Target, a TetR-family bacterial regulatory protein from Collinsella: MDADKPTRIVDGTSDEIVASVRRLACERGYASLTVRDVLKDLHITNRVFYNRFANIDEVLDVVYRDIAGKVRESLCALYDGEGDFFEHVRHVAERTLHLSYTAKQNFNQFVFEADSVGEENFAWWDREIRALIAQGKRLGVVRADLDEAQSSYAIWCFIRGFNADALGRGIPEDEALARFRYGFDLMLSGMRA

Starting binder, a 63-residue minibinder: SKMEEMLAELREKAKTADPKSLRFAATIMAFDNKEEGLTPEELFNSWIELLDKVDEIIEEKKK

Predicted complex (target, then binder):
């Protein structure tokens, strides 16, 4: 039994297939995109496609993960040592609120938020928040006894819950920001060394 | 400008794409066609600007 071997090929052609789907989704939307469209675009056979992907949705998931990663990176930057640590953390969190209002959906969801990537998105944010907390401890501005896992989850829940509720109630963004700052600063004050 | 080029494409796509697909296309365009040398924050701000313009396109269609 070849339990450790992948069930599909990962190579330059798989990259070309992803690029084709990305371009086609951008040109005409994802809803009617088919494997046949990719075969025509790249001049490849069914076998070449199916040796690499099970279906078009699998390729779209790759596209989604790549874009979601780039968006998350544009939102979250590690503290570089300049300025107040807690102001940096608050600024990153407030950008998620702004994104949620602009996109008209919670900052953790984009056009294609599929169930399969929801856990990856949470895991990514959990890692980033824990890294910020650990950095704050090394700098002496975050209390050394803070449980990183519990704090990360609390911050995640506050930000996600706040953004979703404010949108759902239709609170104007400037009012939502003021309320966000108040609640989030209460959490941050509990973290101070 | 890259912004004007992206908007022209998005207006054409808006004829057949639903708002969610249009916002996804705008996001792909913003991160694929970004100007070189942008900081993460500048890229974020540019992307947000594009999304705001997409909302204007969507509202124009409702009229």
């Amino acid at each position: 039994m070849d339990a450790d071997k992948p069930t599909r090929i990962v190579d330059g052609t798989s990259d070309e297939i992803v690029a084709s789907v990305r371009r086609l989704a951008c040109e005409r939307g994802y809803a009617s995109l088919t494997v046949r469209d990719v075969l025509k675009d790249l001049h490849i056979t069914n076998r070449v496609f199916y040796n690499r992907f099970a279906n078009i949705d699998e390729v779209l998931d790759v596209v989604y993960r790549d874009i979601a990663g780039k968006v998350r990176e544009s939102l979250c930057a590690l503290y570089d040592g300049e300025g107040d640590f807690f102001e940096h953390v608050r600024h990153v969190a407030e950008r998620t609120l702004h994104l949620s209002y602009t996109a008209k959906q919670n900052f953790n969801q984009f056009v294609f938020e599929a169930d399969s990537v929801g856990e990856e998105n949470f895991a990514w944010w959990d890692r980033e928040i824990r890294a910020l907390i650990a950095q704050g401890k090394r700098l002496g501005v975050v209390r050394a006894d803070l449980d990183e896992a519990q704090s990360s989850y609390a911050i995640w829940c506050f930000i996600r819950g706040f953004n979703a509720d404010a949108l759902g109630r239709g609170i104007p963004e400037d009012e939502a920001l003021a309320r966000f700052r108040y609640g989030f600063d209460l959490m941050l004050s509990g973290m101070r060394a | 400008s890259k912004m004007e080029e992206m908007l022209a494409e998005l207006r054409e796509k808006a004829k057949t794409a639903d708002p969610k697909s249009l916002r996804f296309a705008a996001t792909i365009m913003a991160f694929d066609n970004k100007e070189e040398g942008l900081t993460p924050e500048e890229l974020f701000n540019s992307w947000i600007e594009l999304l705001d313009k997409v909302d204007e396109i969507i509202e124009e269609k409702k009229k």

The site is mostly helical and includes the target's R22 to A31, V63 to L75 and R95 to F107. The binder meets it mainly with helices 2 and 3. All structures and binding effects described here are inferred by computation, not observed. Each trial makes a substitution in the working design, the best binder so far, and is compared with it.

Problem: In binder helix 1, K13 rests on the target's C26 and hydrogen-bonds to the backbone of C26 and E27. What does K13W do?

Solution: It is predicted to be neutral, so K13 stays. Tryptophan lies against the same residues without the hydrogen bonds, perhaps trading polar contact for packing of similar value.

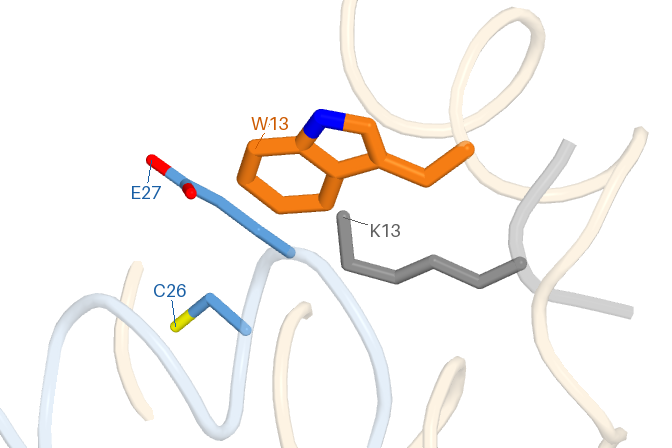
K13W beside the target's C26 and E27, with the old side chain gray, the new one orange and target residues blue. These views use one predicted model apiece and draw its polar contacts as dashes; the discussion ignores those that don't recur across predictions.

Problem: F31, in binder helix 2, packs against the target's K70, V71 and S74. How does F31Y fare?

Solution: It is predicted to strengthen binding and joins the working design. The ring keeps its contacts and adds a hydrogen bond to the target's S74, which the binder's L43 now also touches. The hydroxyl probably helps because it finds a polar partner without sacrificing packing.

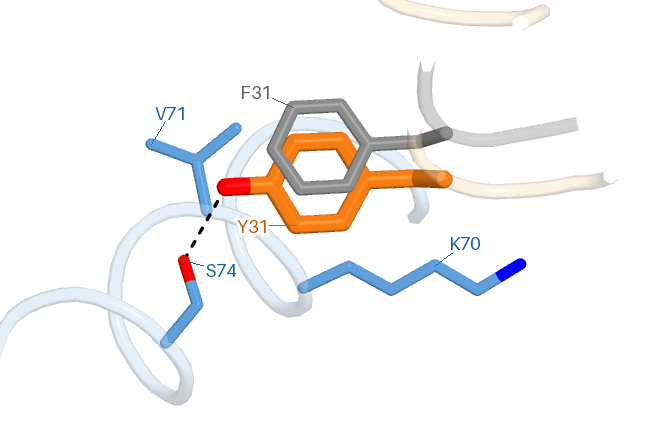
F31Y with the target's K70, V71 and S74.

Problem: Also in helix 2, the binder's I28 contacts the target's R22, C26 and I67. What follows from I28Y?

Solution: The variant comes out behind in the prediction and is dropped. Tyrosine keeps those contacts, reaches the target's V63 and hydrogen-bonds to its backbone. The added contacts do not explain the loss, though the ring may be too bulky here.

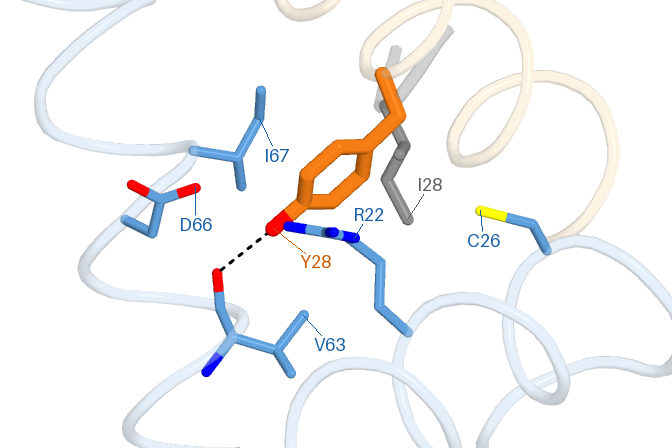
I28Y among the target's R22, C26, V63 and I67.

Problem: L43, in binder helix 3, leans on the target's S74. Does L43M change anything?

Solution: Predicted binding is about the same, and leucine is kept. Methionine touches the same serine, so either nonpolar side chain seems adequate.

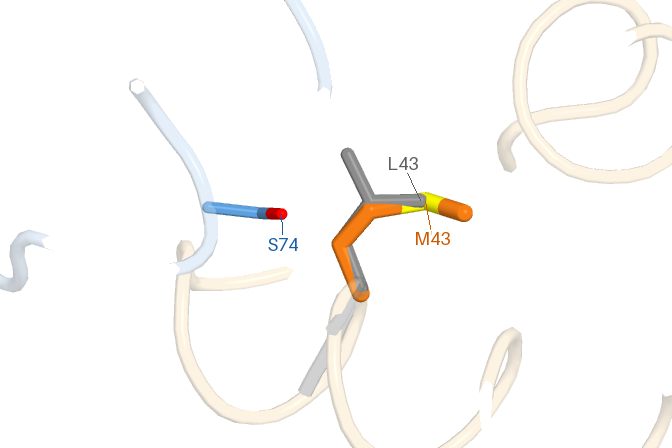
L43M next to the target's S74.

Problem: The binder's N45, in helix 3, has no consistent contact with the target. What is the effect of N45K?

Solution: It is predicted to be strongly deleterious and is discarded. The binder can no longer be placed with confidence, which the contacts do not explain. Repulsion from the target's nearby R95 is only a possibility.

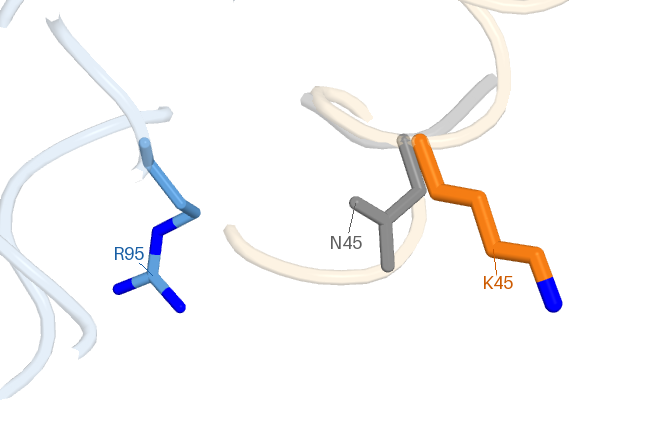
N45K and the target's R95.

Problem: The binder's Y31 covers the target's K70, V71 and S74 and hydrogen-bonds to the serine. How does Y31D compare?

Solution: It falls far behind in the prediction, with no reliable bound arrangement, so tyrosine remains. Aspartate might seem a match for the target's K70, but it probably cannot replace the packing that both phenylalanine and tyrosine supply.

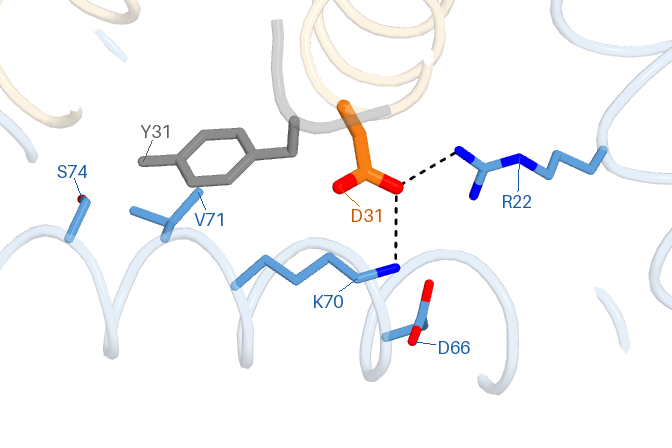
Y31D with target residues including K70, V71 and S74.

Problem: The binder's I28 sits against the target's R22, C26 and I67. What happens with I28V?

Solution: The substitution is predicted to be neutral and is not adopted. Valine preserves those contacts, and the binder's F24 now touches the target's C26. Isoleucine's extra carbon appears dispensable.

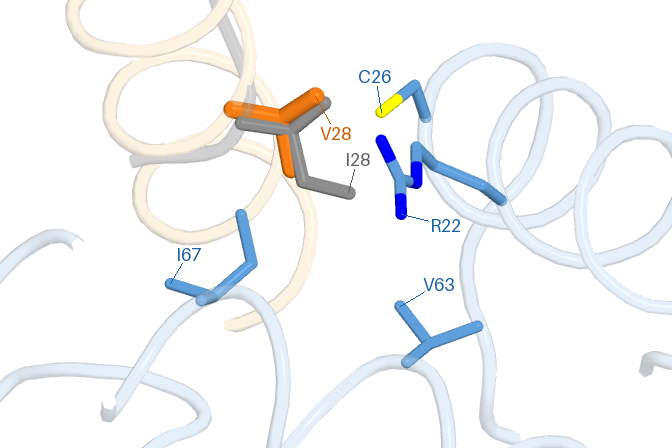
I28V among the target's R22, C26, V63 and I67.

Problem: S21, in binder helix 2, only grazes the target's G29 and Y30. What does S21I do?

Solution: It is predicted to weaken binding severely and is rejected. No dependable docking emerges. A branched, nonpolar side chain may not fit so near the target's backbone, so light contact need not mean spare room.

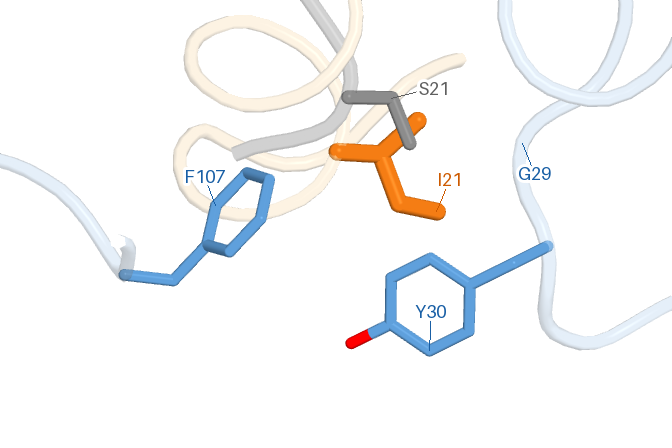
S21I near the target's G29, Y30 and F107.

Problem: F24, in binder helix 2, nestles against the target's A25, V63 and F110. How does F24V turn out?

Solution: It comes out far behind in the prediction and is set aside. The binder's position becomes uncertain. Valine is nonpolar but probably too short to span this hydrophobic patch.

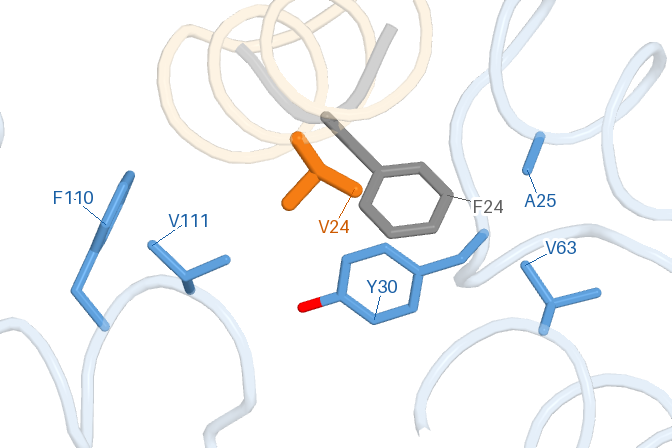
F24V with the target's A25, Y30, V63, F110 and V111.

Problem: With the binder's F24 still on the target's A25, V63 and F110, what is the result of F24Q?

Solution: A large weakening of binding is predicted, again without a trustworthy complex, and F24 stays. Glutamine is longer than valine but polar. Together, the results suggest that this position needs both bulk and hydrophobicity.

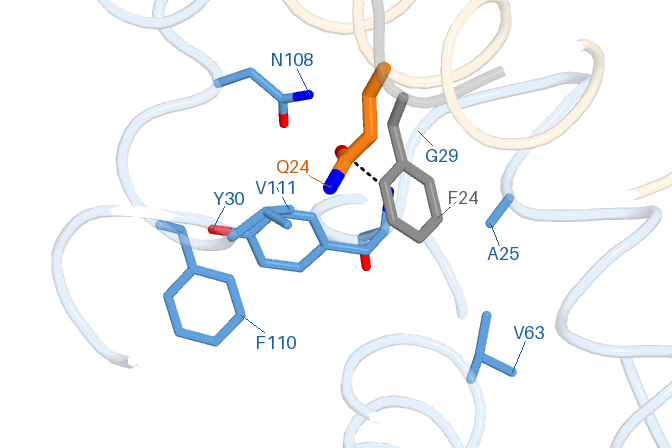
F24Q with target residues including A25, V63 and F110.

Problem: W47, in binder helix 3, packs against the target's V71, L99 and F107. What does W47Y bring?

Solution: It comes out ahead in the prediction and is carried forward. Tyrosine keeps the target's V71 and L99 but gives up F107. Elsewhere, the binder's K13 touches the target's E27, while the binder's S21 settles on the target's G29 and hydrogen-bonds to the backbone of Y30. The smaller ring may let the whole binder seat better.

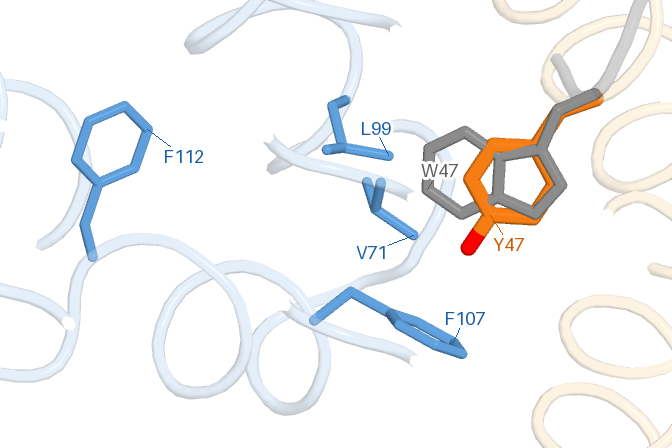
W47Y with the target's V71, L99, F107 and F112.

Problem: Farther along helix 3, the binder's L51 rests on the target's T102 and A103. How does L51H fare?

Solution: The prediction is strongly deleterious, so leucine is retained. Histidine touches the target's T102 and N106, and the interface shifts. Despite new contacts elsewhere, the binder's Y47 leaves the target's V71, its I48 leaves the target's L99, and its D55 loses a salt bridge to the target's K104. The polar ring probably disturbs how helix 3 lies.

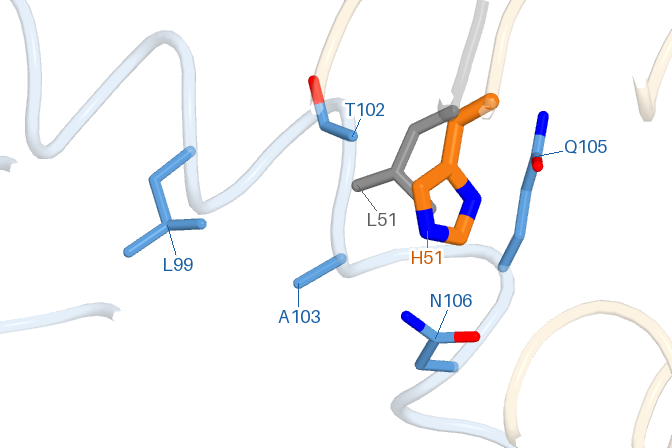
L51H with target residues including T102, A103 and N106.

Problem: A17, in the loop between binder helices 1 and 2, just brushes the target's R28. What is the effect of A17M?

Solution: It is predicted to be beneficial and enters the working design. Methionine packs against the target's R28 and G29. The binder's K20 also gains contact with the target's Y30, although its K13 stops packing on the target's E27. The longer side chain likely covers surface beyond alanine's reach.

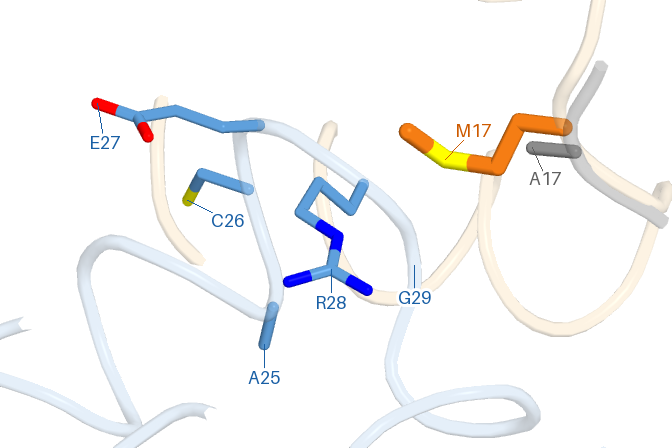
A17M beside the target's A25 to G29.

Problem: The binder's M17 now lies on the target's R28 and G29. What does M17F do?

Solution: Predicted binding is essentially unchanged, and methionine stays. Phenylalanine extends the contact to the target's C26 and E27, and the binder's F24 picks up the target's F112. The benefit seems to level off once a sizeable nonpolar group is present.

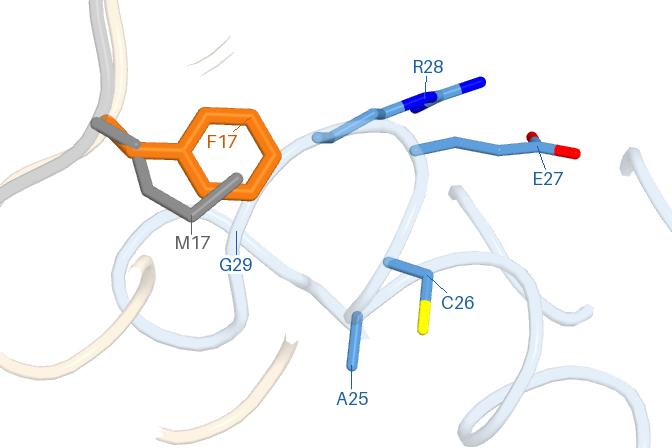
M17F beside the target's A25 to G29.

Problem: The binder's I28 contacts the target's R22, C26 and I67. How does I28M compare?

Solution: It is predicted to weaken binding and is not kept. Methionine touches the target's A25 and C26 but loses R22 and I67. With valine tolerated and tyrosine also behind, this spot appears to prefer a compact side chain branched near the backbone.

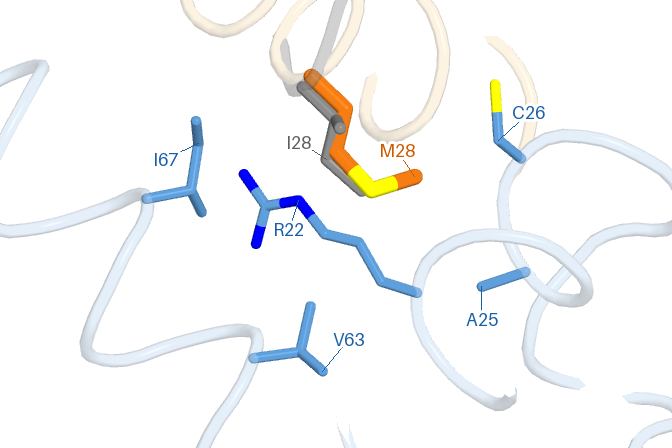
I28M among the target's R22, A25, C26, V63 and I67.

The best design overall carries A17M+F31Y+W47Y. It comes out far ahead of the starting binder in the prediction, with a confidently modelled interface.

Final binder: SKMEEMLAELREKAKTMDPKSLRFAATIMAYDNKEEGLTPEELFNSYIELLDKVDEIIEEKKK

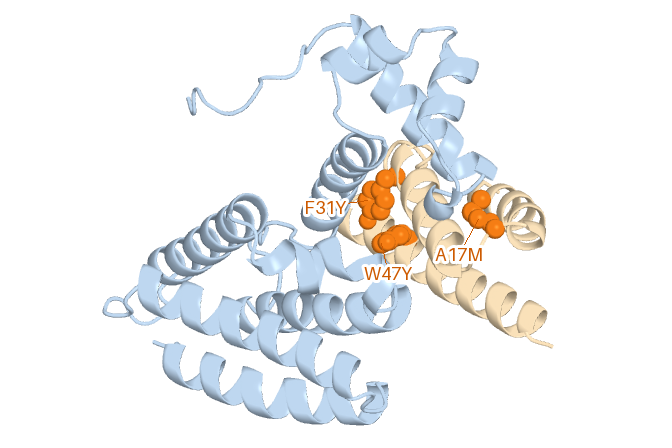
The whole final complex, with the target pale blue, the binder pale orange and side chains that differ from the start as orange spheres.

In binder helix 2, the predictions favor a large hydrophobic ring at 24, which in the final design meets the target's A25, Y30, V63 and Y64. They favor isoleucine or valine at 28, against the target's C26 and I67, and tyrosine at 31, hydrogen-bonded to the target's S74. Position 21 suits a small serine that can bond to the target's backbone, while loop position 17 suits methionine or phenylalanine over the target's R28 and G29.

In helix 3, they favor tyrosine over tryptophan at 47, against the target's V71 and L99, and leucine at 51, against the target's T102 and A103. The binder's F44 and I48 add nonpolar packing, its D32 pairs with the target's R22 and K70, and its D55 with the target's K104, though none of these was varied.

The predictions argue against shrinking binder position 24 or making it polar, longer side chains at 28, aspartate at 31, isoleucine at 21, lysine at 45 and histidine at 51. Overall, they favor side chains that fit their patch over those that simply touch more of the target.